The target is a Rop family plasmid primer RNA-binding protein from Enterobacteriaceae.

Target sequence: MKKDELKHFRKGIKDVQRMLTVAAKRLNDGRCEAAAEFMMGEAALLQKLATELRSVIEDGEQKPQ

Starting nanobody (VHH) binder, numbered sequentially along the chain: EVQLLESGGGEVQPGGSLRLSCAASGFTISDHIMHWYRQAPGKQREWVSTILRTGLTAYASSVKGRFTISRDNAKNTLYLQMSSLRAEDTAVYYCAKLVDGDDDDYGIEYWGQGTLVTVKP

Here is the predicted structure of the unmutated complex.
């Protein structure tokens, strides 16, 4: 994987971590359904990020970047 | 100074479409996680959509498949394309910036004054 691709995925992981902090704050404030909705969004984002990462790994093995 | 100016709200028929805009100044929108929220009369503010710094997007279950968040980095503007609008989408819509935080400043959001969307019965 290229250096720029590593930076991209590290940035995405950090963003998901920040959204988890928002969800935790909503639980602490008693807004439990709002936290659940936000967490469902976070799970979707993490899944998309992981899928992208796998695609970049596979392309790197077949088609240099 | 950070500013978020929402626009594009109005009245629309059920099944109609609107595009909301959020012009940002005082910061670069692609450097931050950006959100759309909405608040219907008598209800709590509800998360609608998020776009990450990487460009990945997520949506609340109530709007997924009907709404699209996007941004134009050259214009420093966030968008919400709304389609197949329903009466339950009537709300004031706010764009929001997630404050970049270390451990002491996590989870704080800055948001604008909002723009009203009314879906006629």
């Amino acid at each position: 994987m290229k250096k720029d691709e590593l930076k991209h995925f590290r940035k995405g992981i950090k963003d998901v971590q920040r959204m988890l902090t928002v969800a935790a704050k909503r639980l602490n404030d008693g807004r439990c359904e709002a936290a659940a909705e936000f967490m469902m969004g976070e799970a979707a984002l993490l899944q998309k990020l992981a899928t992208e990462l796998r695609s970049v790994i596979e392309d790197g093995e077949q088609k240099p970047q | 100074e950070v500013q978020l100016l929402e626009s594009g709200g109005g009245e629309v028929q059920p099944g109609g479409s609107l595009r909301l805009s959020c012009a940002a100044s005082g910061f670069t929108i692609s450097d931050h996680i950006m959100h759309w929220y909405r608040q219907a009369p008598g209800k709590q503010r509800e998360w609608v959509s998020t776009i990450l710094r990487t460009g990945l997007t997520a949506y609340a279950s109530s709007v997924k498949g009907r709404f699209t968040i996007s941004r134009d980095n050259a214009k420093n503007t966030l968008y919400l394309q709304m389609s197949s609008l329903r009466a339950e989408d009537t709300a004031v819509y706010y764009c929001a910036k997630l404050v970049d935080g270390d451990d002491d400043d996590y989870g704080i959001e800055y948001w604008g004054q909002g723009t009203l969307v009314t879906v006629k019965p």

All structures and outcomes here come from computation, and none has been measured experimentally.

## Mutant 1: R53P/L56N

In the binder's CDR2, R53 lies against target K11 and holds D15 through a salt bridge and a backbone hydrogen bond, while L56 rests on target K48 and L49. For R53P/L56N, the predicted strength of binding shrinks.

P53 merely touches D15, and N56 trades its packing for a hydrogen bond to target E52. A new salt bridge from binder D102 to target K14 apparently cannot compensate, though either edit could be responsible.

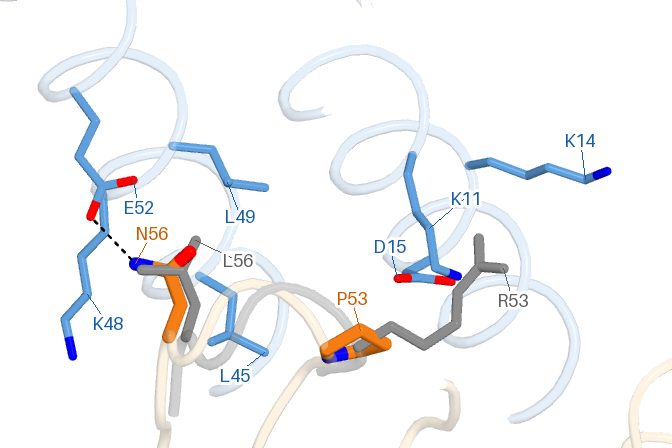
R53P/L56N, with old side chains in gray, new ones in orange, and target residues including K11, D15, K48 and E52 in blue. Only one of the repeated predictions is pictured each time, with dashes for its possible hydrogen bonds; some don't hold up in repeat predictions, and the text doesn't count them.

## Mutant 2: G101I

Binder G101, in CDR3, has no lasting contact with the target. The computed binding call for G101I is no change. Isoleucine reaches target R18 and T21, but covering that surface seems to add little.

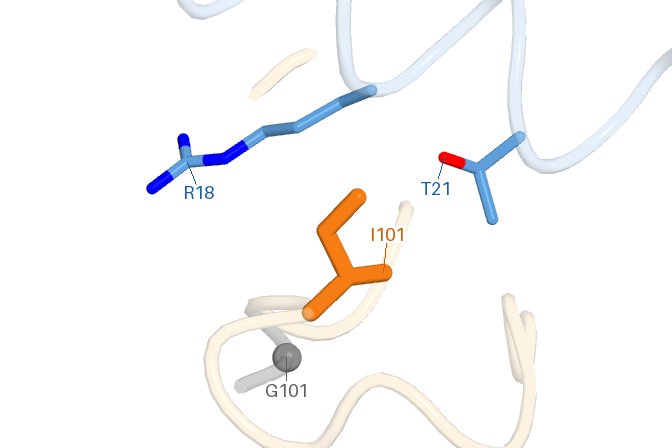
G101I beside target R18 and T21.

## Mutant 3: L52Y

Binder L52, in CDR2, sits against target D15 and L45. With L52Y introduced, the modelled affinity falls sharply. No reliable pose emerges, so I can only infer that the aromatic ring is too bulky for the space.

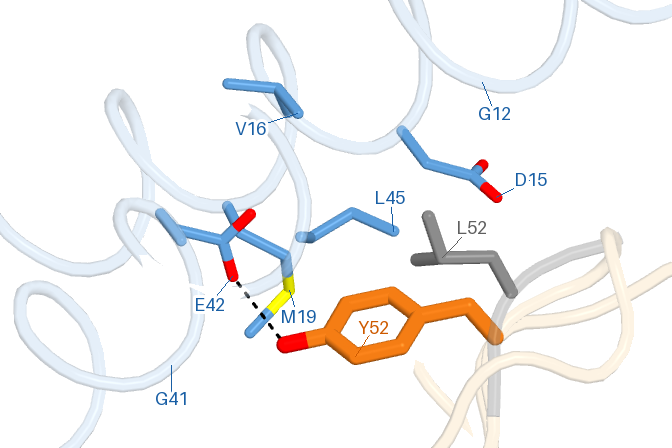
L52Y with target residues including G12, D15, M19 and L45.

## Mutant 4: T57S

Binder T57, in CDR2, makes a backbone hydrogen bond to target K48. The T57S variant is predicted to bind about equally well. The bond survives, suggesting that threonine's methyl group is dispensable.

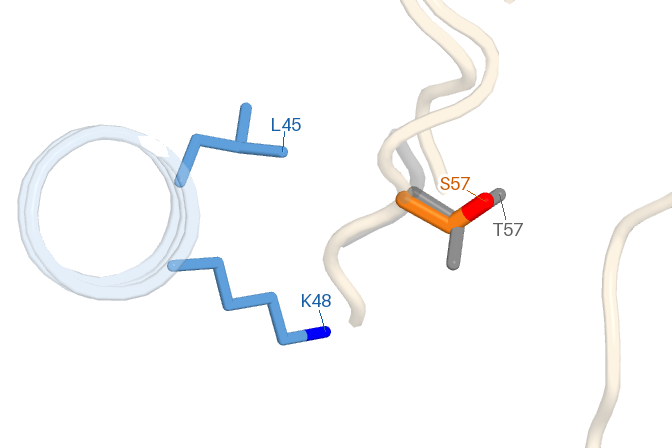
T57S near target L45 and K48.

## Mutant 5: L98M

Binder L98, in CDR3, leans on target R18 and V22. The computed effect of L98M is favorable, and this mutant replaces the start as the running best. Methionine keeps both contacts and adds target M19, probably because its longer, flexible chain settles further along the helix.

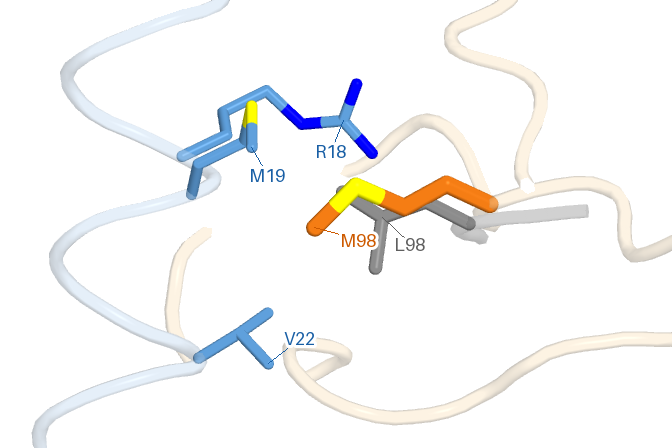
L98M with target R18, M19 and V22.

## Mutant 6: R53E/L56V

Binder R53 pairs with target D15 and here also hydrogen bonds to the K11 backbone, while L56 covers target K48 and L49. For R53E/L56V, the expected strength of binding shrinks greatly.

The complex cannot be placed with confidence. Repulsion between glutamate and D15 is a plausible cause, although the shorter valine may contribute.

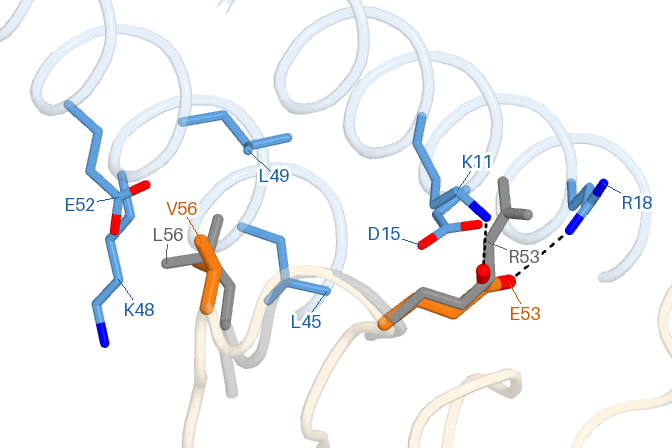
R53E/L56V with target residues including K11, D15, K48 and L49.

## Mutant 7: T54I

In the running best, T54 of CDR2 touches only target H8. The predicted binding call for T54I is a gain, and the edit is carried forward. Isoleucine spans target H8, K11 and G12, perhaps using the room that glycine leaves on the helix surface.

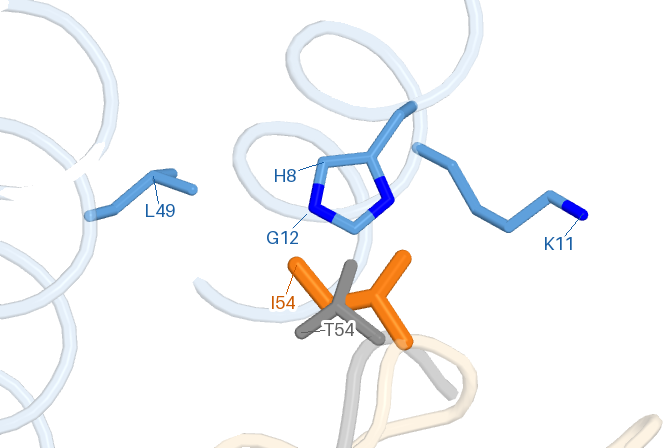
T54I beside target H8, K11, G12 and L49.

## Mutant 8: L52I/G101R

Binder L52 contacts target D15 and L45, while G101 just grazes target R18. With L52I/G101R introduced, the computed affinity rises, and both edits join the running best.

I52 has the same partners as leucine, and R101 finds no stable one. Isoleucine's branching may fit better, but the contacts do not explain the gain, and neither edit can be credited alone.

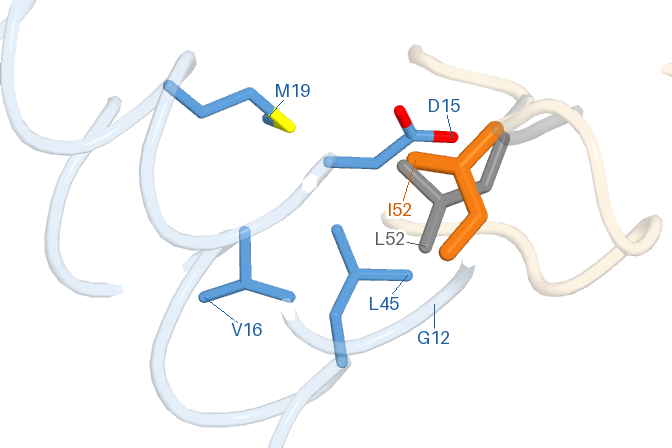
L52I among target G12, D15, V16, M19 and L45.

## Mutant 9: A58S

Binder A58, in CDR2, nestles against target G41 and L45. The A58S variant is expected to bind about as well as the running best. Serine keeps both contacts, presumably because it is still small enough.

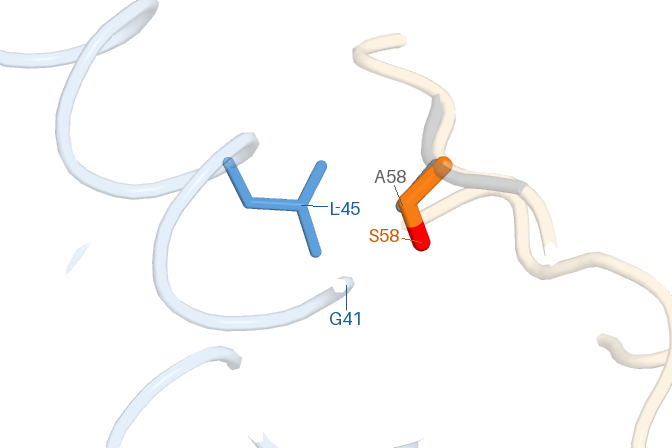
A58S facing target G41 and L45.

## Mutant 10: I52M

Binder I52 rests on target D15 and L45. The modelled effect of I52M is unfavorable for binding.

Methionine adds target G12 and V16 to those contacts, while binder Y106 loses target K25. The longer chain may nudge the whole nanobody out of position, so touching more need not mean fitting better.

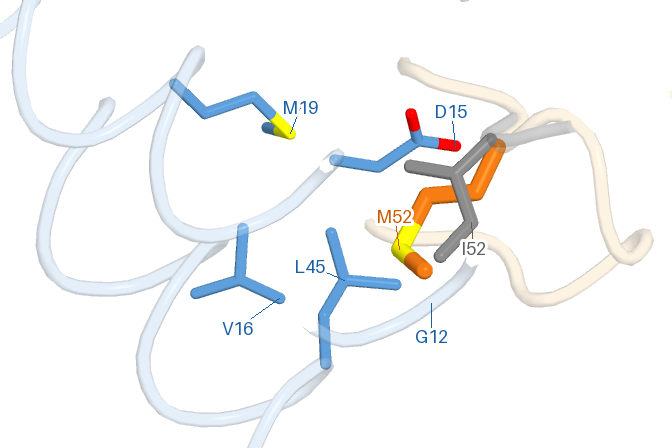
I52M among target G12, D15, V16, M19 and L45.

## Mutant 11: D100V

Binder D100, in CDR3, forms a salt bridge with target R18. For D100V, the predicted strength of binding persists. Valine lies against R18 instead, so either packing replaces the charge pair or that pair was worth little.

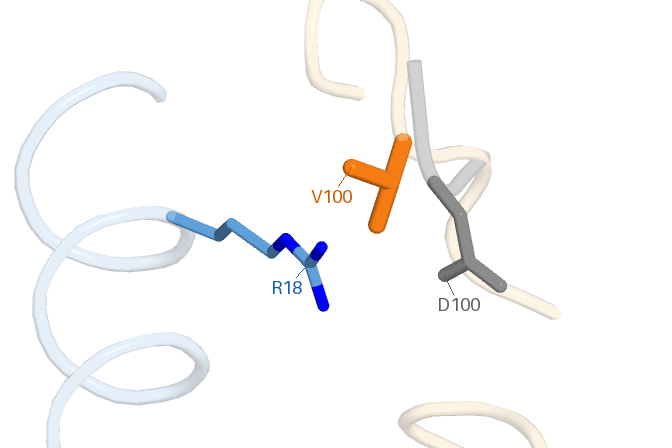
D100V next to target R18.

## Mutant 12: Y106A

Binder Y106, in CDR3, leans on target K25. The computed binding call for Y106A is no change. Alanine touches target T21 and makes a backbone hydrogen bond to K25, which may make up for the missing ring.

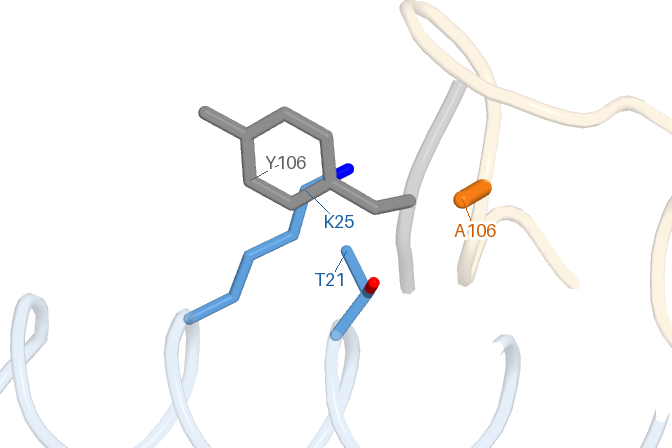
Y106A with target T21 and K25.

## Mutant 13: I54T

Binder I54 covers target H8, K11 and G12. With I54T restoring the starting residue, the predicted affinity holds steady, and the running best keeps isoleucine.

Threonine again touches only H8, so the contacts do not explain why the earlier gain is not undone. Isoleucine's advantage may be modest, or depend on the edits made since.

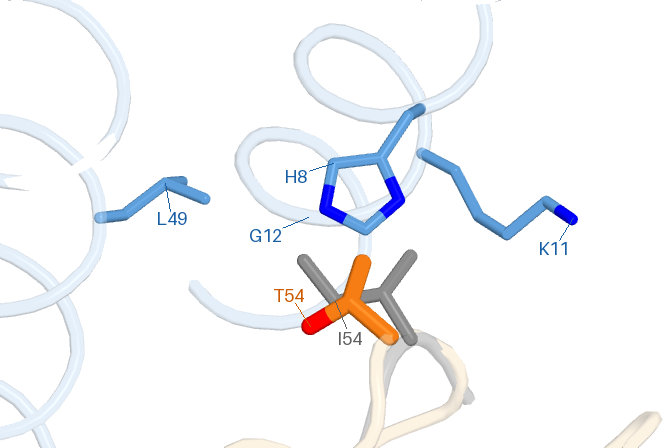
I54T beside target H8, K11, G12 and L49.

## Mutant 14: I33V/D100S

Binder I33, in CDR1, contacts target D15, R18 and M19, and binder D100 pairs with R18. The I33V/D100S variant is predicted to bind about equally well.

V33 retains only D15, S100 makes a backbone hydrogen bond to R18, and binder M98 loses target V22. The region around R18 appears to tolerate some trimming.

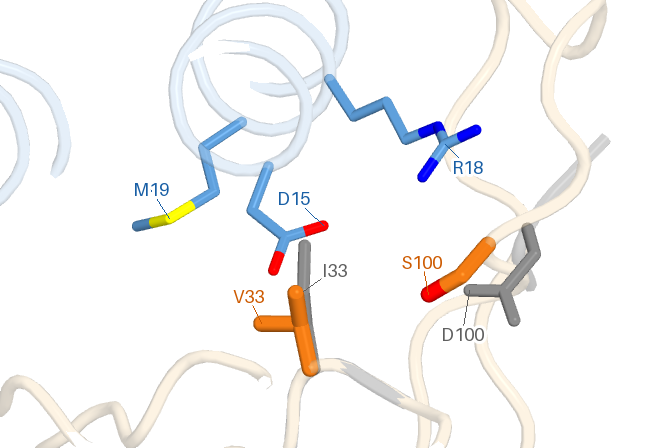
I33V/D100S with target D15, R18 and M19.

## Mutant 15: I52V/A58L

Binder I52 and A58 both meet target L45, with I52 also on D15 and A58 on G41. The computed effect of I52V/A58L is strongly unfavorable.

Both positions keep their partners, but binder H35 moves from target F38 to M19, and binder L56 picks up L45. I suspect that leucine wedges against the helix at G41 and shifts the interface, though the smaller valine may share the blame.

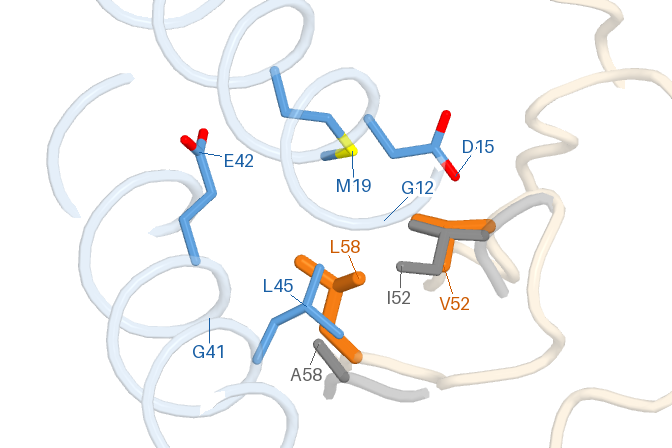
I52V/A58L with target residues including D15, M19, G41 and L45.

## Mutant 16: D100Q

Binder D100 still has its salt bridge to target R18 in the running best. For D100Q, the modelled strength of binding is essentially unchanged. Glutamine hydrogen bonds to R18 and lies against it, again suggesting that a negative charge is optional here.

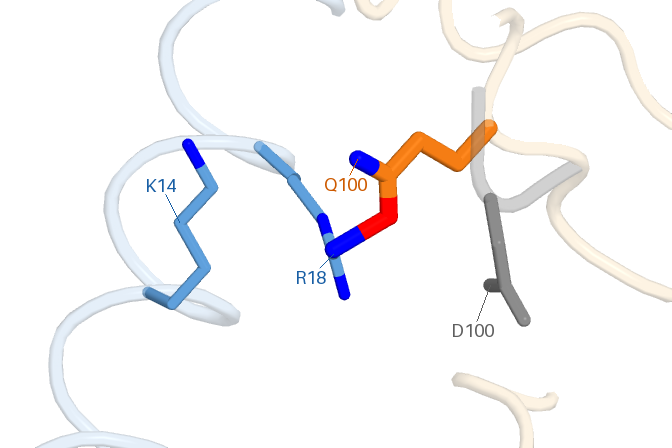
D100Q near target K14 and R18.

## The overall best

The best design is mutant 8, which carries L52I/T54I/L98M/G101R. Its interface is confidently modelled, and it is predicted to bind far better than the start.

Final sequence: EVQLLESGGGEVQPGGSLRLSCAASGFTISDHIMHWYRQAPGKQREWVSTIIRIGLTAYASSVKGRFTISRDNAKNTLYLQMSSLRAEDTAVYYCAKMVDRDDDDYGIEYWGQGTLVTVKP

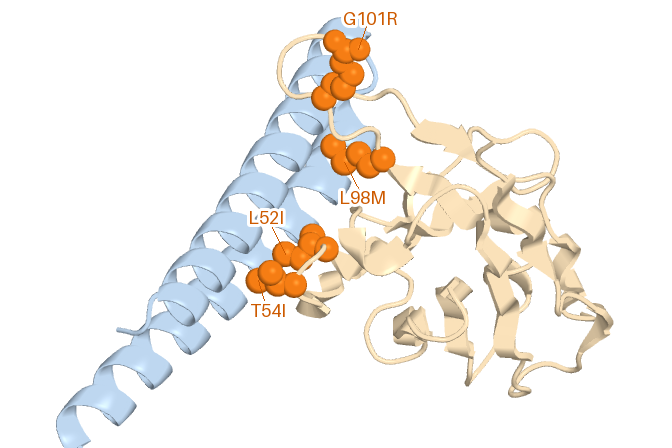
The final complex, with the target in pale blue, the binder in pale orange, and side chains that differ from the start as orange spheres.

## What this target wants

The predictions favor a closely fitted CDR2 against the target's helices. That means a medium, branched aliphatic residue at binder position 52 (isoleucine in the best design), arginine at 53 to pair with target D15, leucine at 56 over target K48 and L49, and alanine or serine at 58 opposite target G41. The case for 53 and 56, and against bulk at 58, rests on paired edits. Isoleucine at 54 helps in one background but is neutral in another.

In CDR3, the predictions favor methionine at 98, against target R18, M19 and V22, while positions 100, 101 and 106 are permissive. Binder H35, Y37, W47, T50, S61 and E109 also contact the target, but their preferences are untested.

The changes to avoid are tyrosine or methionine at 52 and, with less certainty, proline or an acid at 53 and a large side chain at 58. Extra contacts appear to help only where the target has room for them.